The target was a gamma-glutamylcyclotransferase AIG2-like domain-containing protein from Halobacteria.

Target sequence: MDVFVYGTLTEHTTAKAVLDEYEYRCSAELVGLHRIDGRYPTLGPGGTTAGRILETPDIESLDEYEGVDRGLYYRQSIPRADASDTVACYIGDPDAVNAPTDWPGDGSFQRRVERFCSQNDVVVRTT

Starting nanobody, numbered sequentially rather than by an antibody scheme: QLQLVESGGGLVQAGGSMRLSCAASGTIDYLLMGWHRQAPGKQRELVAKIFAKKTSYDDSVKGRFTISRDNTKNTVYLQMNSLKVEDTAVYYCAAKDLIAYGEPYWGQGTQVTVSS

Predicted structure:
Amino acid sequence: MDVFVYGTLTEHTTAKAVLDEYEYRCSAELVGLHRIDGRYPTLGPGGTTAGRILETPDIESLDEYEGVDRGLYYRQSIPRADASDTVACYIGDPDAVNAPTDWPGDGSFQRRVERFCSQNDVVVRTT
Amino acid sequence: QLQLVESGGGLVQAGGSMRLSCAASGTIDYLLMGWHRQAPGKQRELVAKIFAKKTSYDDSVKGRFTISRDNTKNTVYLQMNSLKVEDTAVYYCAAKDLIAYGEPYWGQGTQVTVSS
Repeated sequence: MDVFVYGTLTEHTTAKAVLDEYEYRCSAELVGLHRIDGRYPTLGPGGTTAGRILETPDIESLDEYEGVDRGLYYRQSIPRADASDTVACYIGDPDAVNAPTDWPGDGSFQRRVERFCSQNDVVVRTT
Repeated sequence: QLQLVESGGGLVQAGGSMRLSCAASGTIDYLLMGWHRQAPGKQRELVAKIFAKKTSYDDSVKGRFTISRDNTKNTVYLQMNSLKVEDTAVYYCAAKDLIAYGEPYWGQGTQVTVSS
């Protein structure tokens, strides 16, 4: 699975601690979401975020690292700009990570993220 | 604020065994837990670390030391076998939330002295 990473997982020392197998494919840009810095970095609607494409088969370790079961981060599927496949991206719930952002629309955090990404053509491109 | 308390250190003869414990004041399930040591006049060095089921060891202790964790007790252990004089150091427990930026949490340390 390919993952767009933009926080501590961009560092080899973190990836080595979390994952048995991984490879950094390339530098990438997430178009349509901007990075919100802090103790728990996340993304907000609009702008762009620089990051990396990380390849790994170890989805369970990623979800554990990202605190998916704790409601900290949610795994979103993002289209690639120059291919037909998708890239996973972990986005922190603003309430859970104390981020100063709000996602437009109604419903759960996950639903609002999904709708925003579709409606605004959020994509990942290699750089 | 996570607090870490090491115990189990002391004096031991070379070739002997010792088990260190690190009790945490909160949940460690999602943390990178580790043991570091600092010998007199040397820099603190990583000895062993554990994240989920994944363990890693410094080459100098492979096959002799074992890190383990009991999440129900919020406790991390270091089993040290076949101890050598060069293992003499203050041993520190460390915890880090890998998704978060910031410094690790550290314990006060426990002295291990290996006599010949």

All structures and binding effects described here were inferred by computation, not measured.

For the first design, which combined I99F and A100Y in the binder's CDR3, predicted binding was lower than for the starting sequence. Ile99 had rested against the target's Tyr40, Tyr65, Glu66 and Tyr73, and Ala100 against its Arg39 and Tyr40. The variant could not be placed reliably on the target. Two adjacent aromatic rings may have crowded the site, although neither mutation could be blamed alone. The starting nanobody remained the parent sequence.

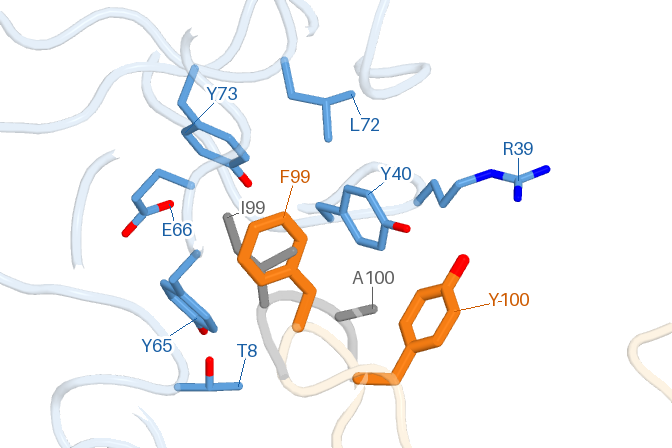
I99F and A100Y are shown with target residues including Arg39, Tyr40, Tyr65 and Glu66, with old side chains gray, new ones orange and the target's residues blue. Each close-up shows one of several predicted models, with close polar atoms joined by dashes; the description keeps to bonds found in a majority of the models.

Variant Y30S, in CDR1, was predicted to lower affinity. The tyrosine had lain against the target's Arg70, and with serine no dependable binding arrangement emerged. An aromatic ring offers a broad face to an arginine side chain, a surface that serine was probably too small to replace.

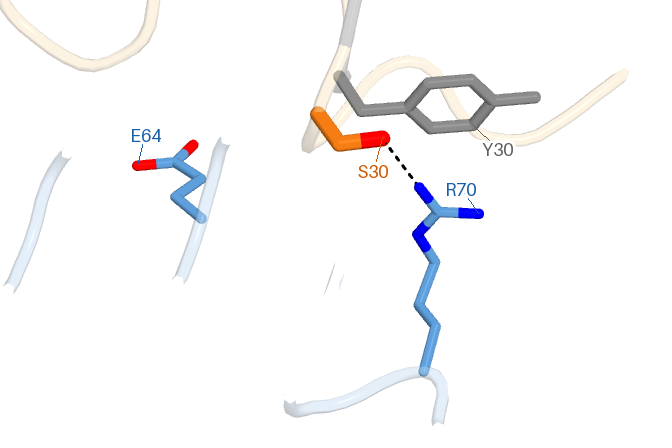
Y30S is shown with the target's Glu64 and Arg70.

Per the model, binding after G102E in CDR3 moved upward relative to the parent sequence. Gly102 had made no lasting contact, whereas the glutamate formed a salt bridge with the target's Arg39. The binder's Tyr105 lost its hydrogen bond to that same arginine, suggesting that the charge pair was worth more than the bond given up. G102E was carried forward.

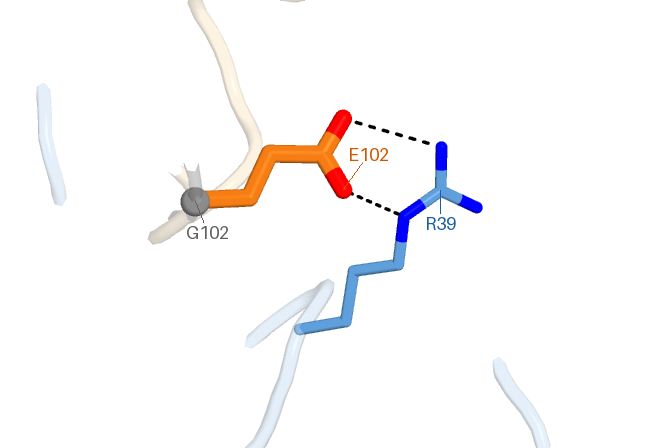
G102E is shown with the target's Arg39.

The next design, A100K, was modelled as a far worse binder than the new parent sequence. Alanine's methyl group had sat against the target's Arg39 and Tyr40, and the lysine variant had no trustworthy bound structure. Lysine may have been too long for the space, and its positive charge may also have been repelled by the arginine.

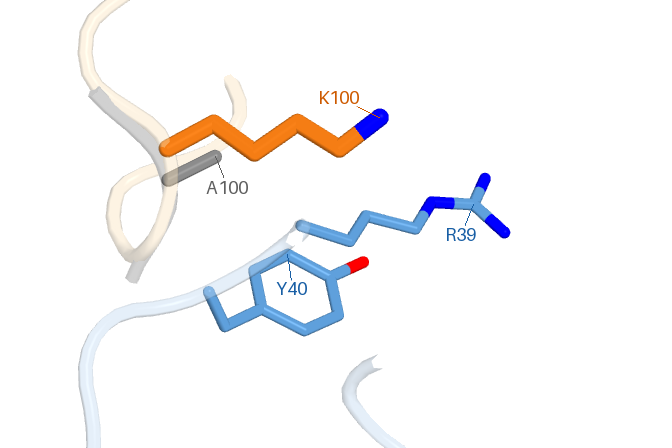
A100K is shown with the target's Arg39 and Tyr40.

With L98Q in CDR3, the binder was predicted to underperform the parent sequence by a wide margin. Leu98 had hydrogen-bonded through its backbone to the target's Thr8 while nestling against Thr14 and Tyr65. The glutamine's contacts could not be established. A polar amide is costly to bury without hydrogen-bonding partners, so it plausibly made a poor substitute for leucine's hydrocarbon tip.

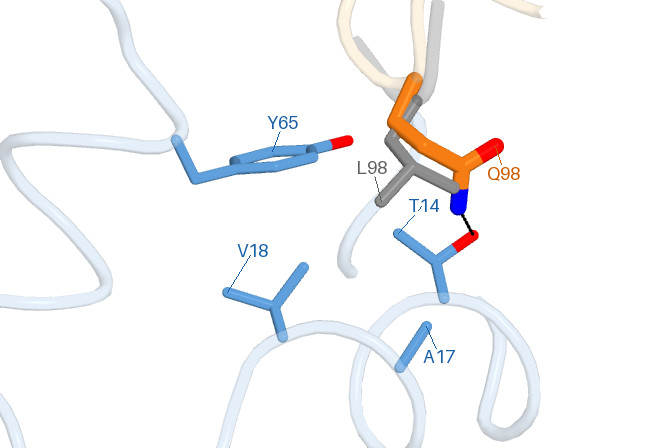
L98Q is shown with the target's Thr14, Ala17, Val18 and Tyr65.

The L98F variant showed sharply reduced binding in the predictions. Phenylalanine kept the position hydrophobic, yet no convincing arrangement replaced leucine's fit against the target's Thr14 and Tyr65. Hydrophobicity alone therefore seemed insufficient, perhaps because a rigid ring needed more room than the site offered.

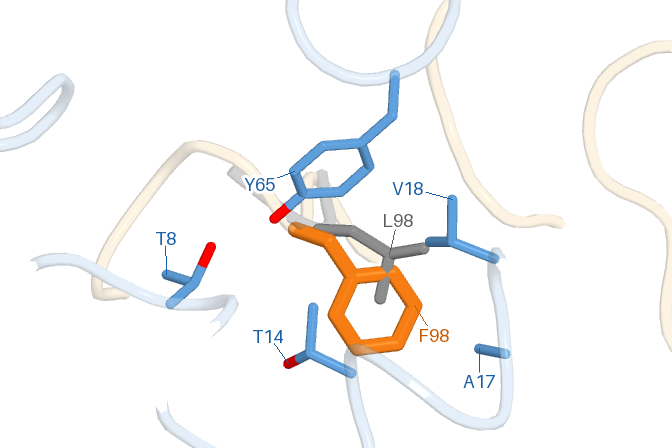
L98F is shown with the target's Thr8, Thr14, Val18 and Tyr65.

For L98I, computed binding was lower than for the parent sequence. The bound structure was too uncertain to show whether leucine's contacts with the target's Thr8, Thr14 and Tyr65 survived. Isoleucine has the same atoms as leucine but branches closer to the backbone, so the result pointed to a preference for shape as well as size.

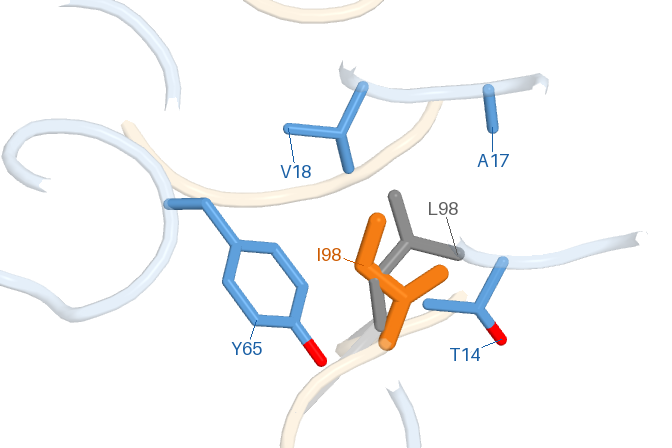
L98I is shown with the target's Thr14, Ala17, Val18 and Tyr65.

Variant Y101D, in CDR3, was classed by the model as affinity-lowering. Tyr101 had lain against the target's Gly7, Thr8 and Pro41, hydrogen-bonded to the backbone of the first two, and shared a backbone-to-backbone hydrogen bond with the target's Arg39. Aspartate gave no reliable complex. Its short, charged side chain probably could not cover the surface that the ring had occupied.

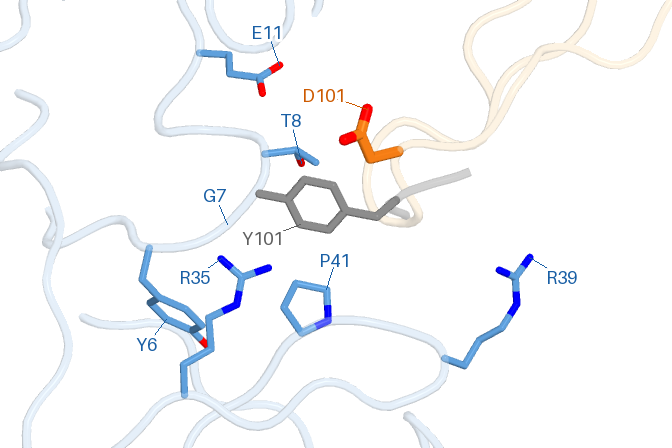
Y101D is shown with target residues including Gly7, Thr8, Arg39 and Pro41.

Modelled binding after A100D moved steeply downward from the parent sequence. Alanine's contacts with the target's Arg39 and Tyr40 gave way to an uncertain placement of the binder. An acid beside an arginine might look attractive, but both charges had now fared badly here. That suggested a need for a small, nonpolar side chain more than for a complementary charge.

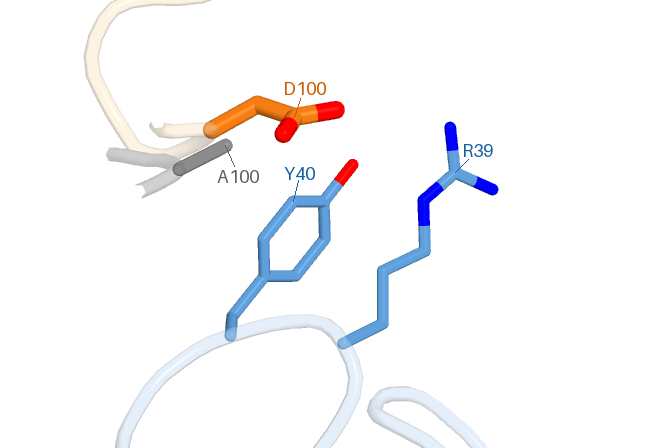
A100D is shown with the target's Arg39 and Tyr40.

The L98V design was expected to be a worse binder than the parent sequence. Valine kept the backbone hydrogen bond to the target's Thr8, added one to Tyr65 and still leaned on that tyrosine, but it no longer reached Thr14. Elsewhere, the binder's Lys54 gained contact with the target's Val18. These additions apparently did not make up for the shorter side chain, and leucine stayed.

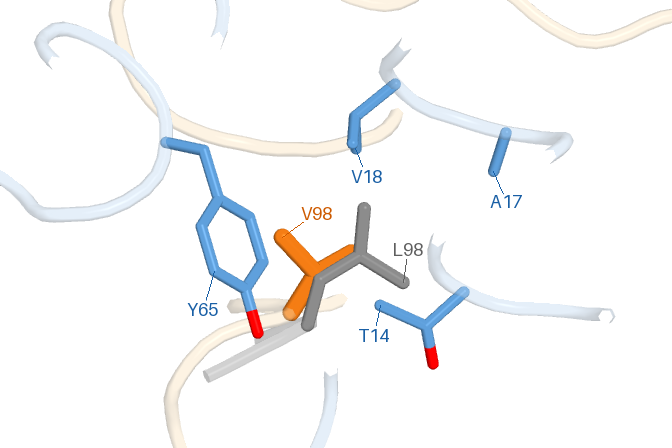
L98V is shown with the target's Thr14, Ala17, Val18 and Tyr65.

When I99K and E103D were assessed together in CDR3, the binder was predicted to outperform the parent sequence. Like isoleucine, Lys99 lay against the target's Tyr40, Tyr65 and Tyr73, but it also reached Leu72 and turned a simple contact with Glu66 into a salt bridge. Lysine suits such a site because its hydrocarbon stem can run along aromatic rings while its charged tip meets an acid.

Binder position 103 made no persistent contact before or after. Elsewhere, the binder's Lys54 and Leu98 lost touch with the target's Ala17 and Thr14, respectively, and Tyr101 lost its backbone bond to the target's Arg39. The new salt bridge was a plausible source of the gain, but neither mutation was tested alone. Both joined G102E in the parent sequence.

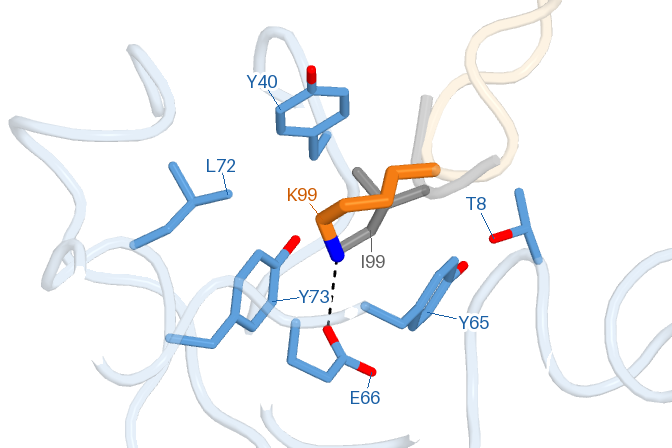
I99K is shown with the target's Tyr40, Tyr65, Glu66, Leu72 and Tyr73.

The K54W variant, in CDR2, showed greatly reduced predicted binding. Lys54 had donated hydrogen bonds to the backbone of the target's Lys16 and Leu19 and formed a salt bridge with Asp20. Tryptophan instead rested on Asp20 and hydrogen-bonded to the target's Ser61. A neutral ring seemed unable to replace an ammonium group that could satisfy backbone oxygens and an acid together.

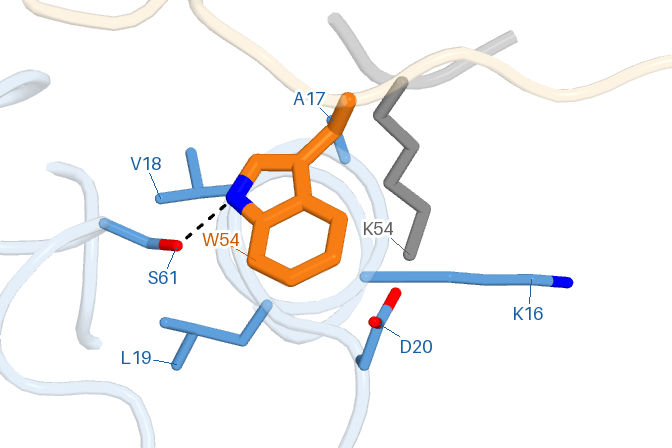
K54W is shown with target residues including Lys16, Leu19, Asp20 and Ser61.

For Y101W, predicted binding held about steady. Tryptophan gave up tyrosine's hydrogen bonds to the target backbone but still covered Gly7, Thr8 and Pro41 and extended to Glu11. The binder's Leu98 also regained contact with the target's Thr14. Broader packing may have offset the missing bonds. With no clear gain, the parent sequence kept its tyrosine.

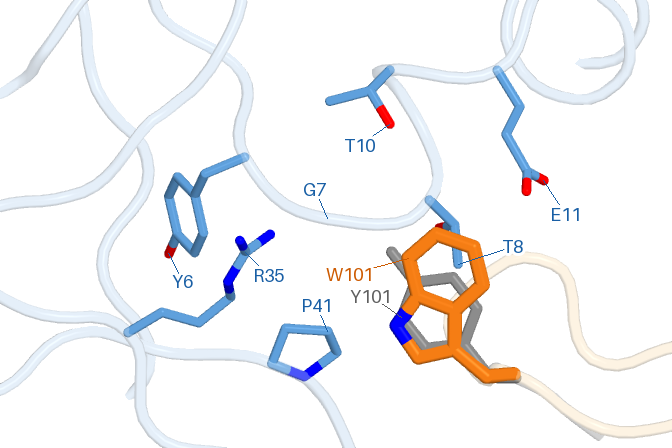
Y101W is shown with target residues including Gly7, Thr8, Glu11 and Pro41.

The design pairing K54R in CDR2 with D97L in CDR3 was computed to be strongly affinity-lowering. Lys54 had engaged the target's Asp20 and nearby backbone, while Asp97 had formed a salt bridge with the target's Arg39 and both touched and hydrogen-bonded to Tyr40. Neither replacement could be positioned with confidence. Leucine could not supply aspartate's polar interactions, and arginine's broader tip may have fitted poorly, but the two effects could not be separated.

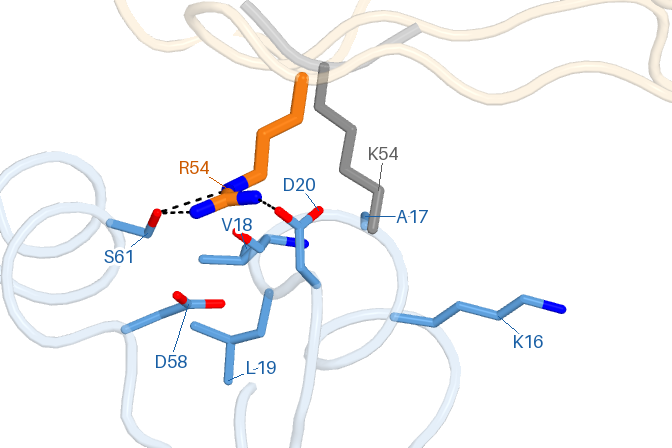
K54R is shown with target residues including Lys16, Leu19, Asp20 and Asp58.

According to the model, binding after F51T in CDR2 and A100M in CDR3 fell far below that of the parent sequence. Phe51 had pressed against the target's Val18 and Tyr65, whereas threonine only grazed Ala17. Met100 kept alanine's contact with the target's Tyr40.

Other contacts shifted too. The binder's Ala52 and Leu98 met the target's Glu64 and Ala17, respectively, and its Lys53 formed a salt bridge with the target's Glu60, while its Tyr101 came away from Pro41. Losing the ring, enlarging position 100 or both may have changed how the nanobody sat, and the new contacts evidently did not compensate.

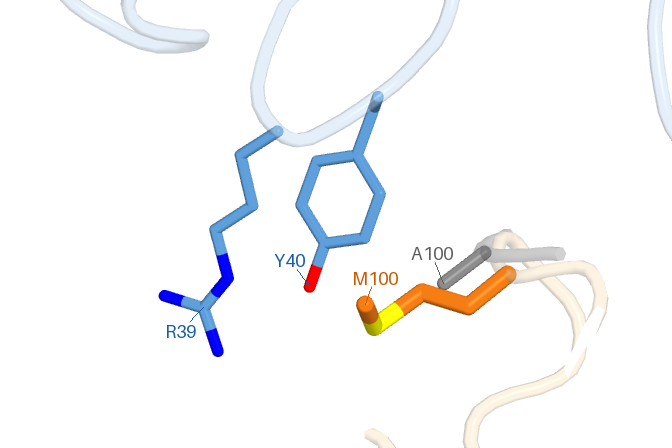
A100M is shown with the target's Arg39 and Tyr40.

The F51Y design was predicted to be a better binder than the parent sequence. Tyrosine kept phenylalanine's contact with the target's Val18, lost the one with Tyr65 and showed no new hydrogen bond. The contacts thus did not explain why adding a hydroxyl to the ring helped. F51Y was carried forward.

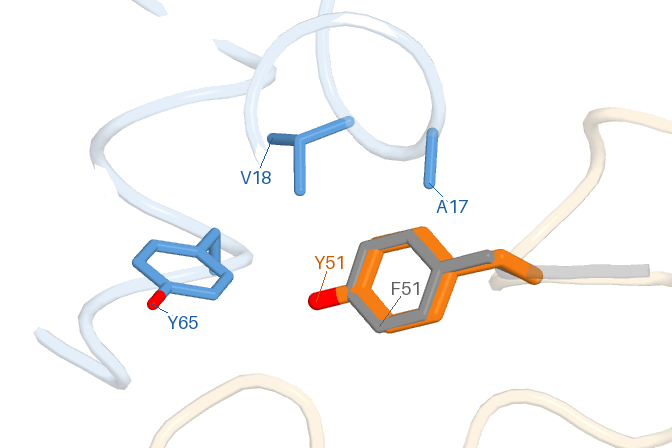
F51Y is shown with the target's Ala17, Val18 and Tyr65.

With Y101S, the binder was expected to underperform the updated parent sequence. Tyrosine's hydrogen bonds to the target backbone and its packing against Gly7, Thr8 and Pro41 disappeared, and serine made no stable contact in their place. Keeping a hydroxyl was apparently of little use without the ring that carried it to the target, so Tyr101 was retained.

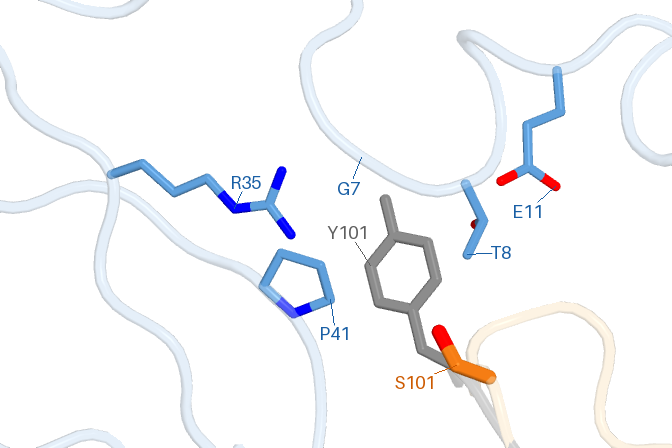
Y101S is shown with target residues including Gly7, Thr8 and Pro41.

The best design overall carried F51Y, I99K, G102E and E103D. It was predicted to bind far better than the starting nanobody, with moderate confidence in the modelled interface.

Final sequence: QLQLVESGGGLVQAGGSMRLSCAASGTIDYLLMGWHRQAPGKQRELVAKIYAKKTSYDDSVKGRFTISRDNTKNTVYLQMNSLKVEDTAVYYCAAKDLKAYEDPYWGQGTQVTVSS

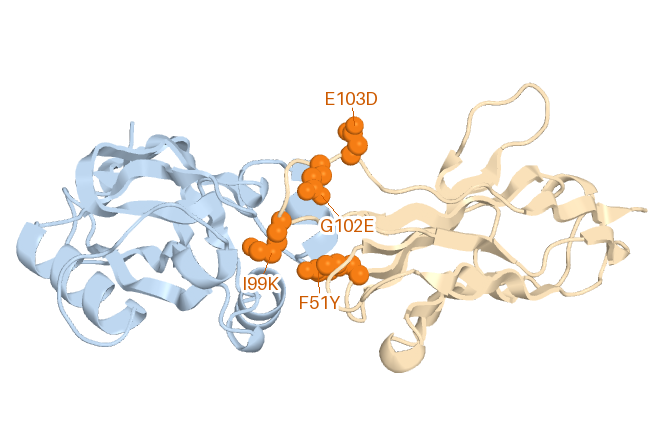
The whole final complex is shown with the target pale blue, the binder pale orange and the side chains that differ from the start as orange spheres.

Taken together, the predictions favored a binder that met this target's charged residues with well-placed partners. In CDR3, that meant acids at positions 97 and 102 for the target's Arg39, and a lysine at 99 that lay among the target's tyrosines and reached Glu66. In CDR2, it meant a lysine at 54 for the target's Asp20 and neighboring backbone. Any role for the binder's Asp103 remained unresolved.

Around those charges, the predictions favored aromatic rings on the binder: tyrosine at 30 against Arg70, tyrosine at 51 against Val18, and tyrosine or tryptophan at 101 over Gly7, Thr8 and Pro41. They preferred leucine at 98 and alanine at 100 to every alternative tried. They disfavored trading the rings for small polar residues, putting tryptophan at 54, altering the shape or polarity of Leu98, and adding charge, or probably bulk, at 100.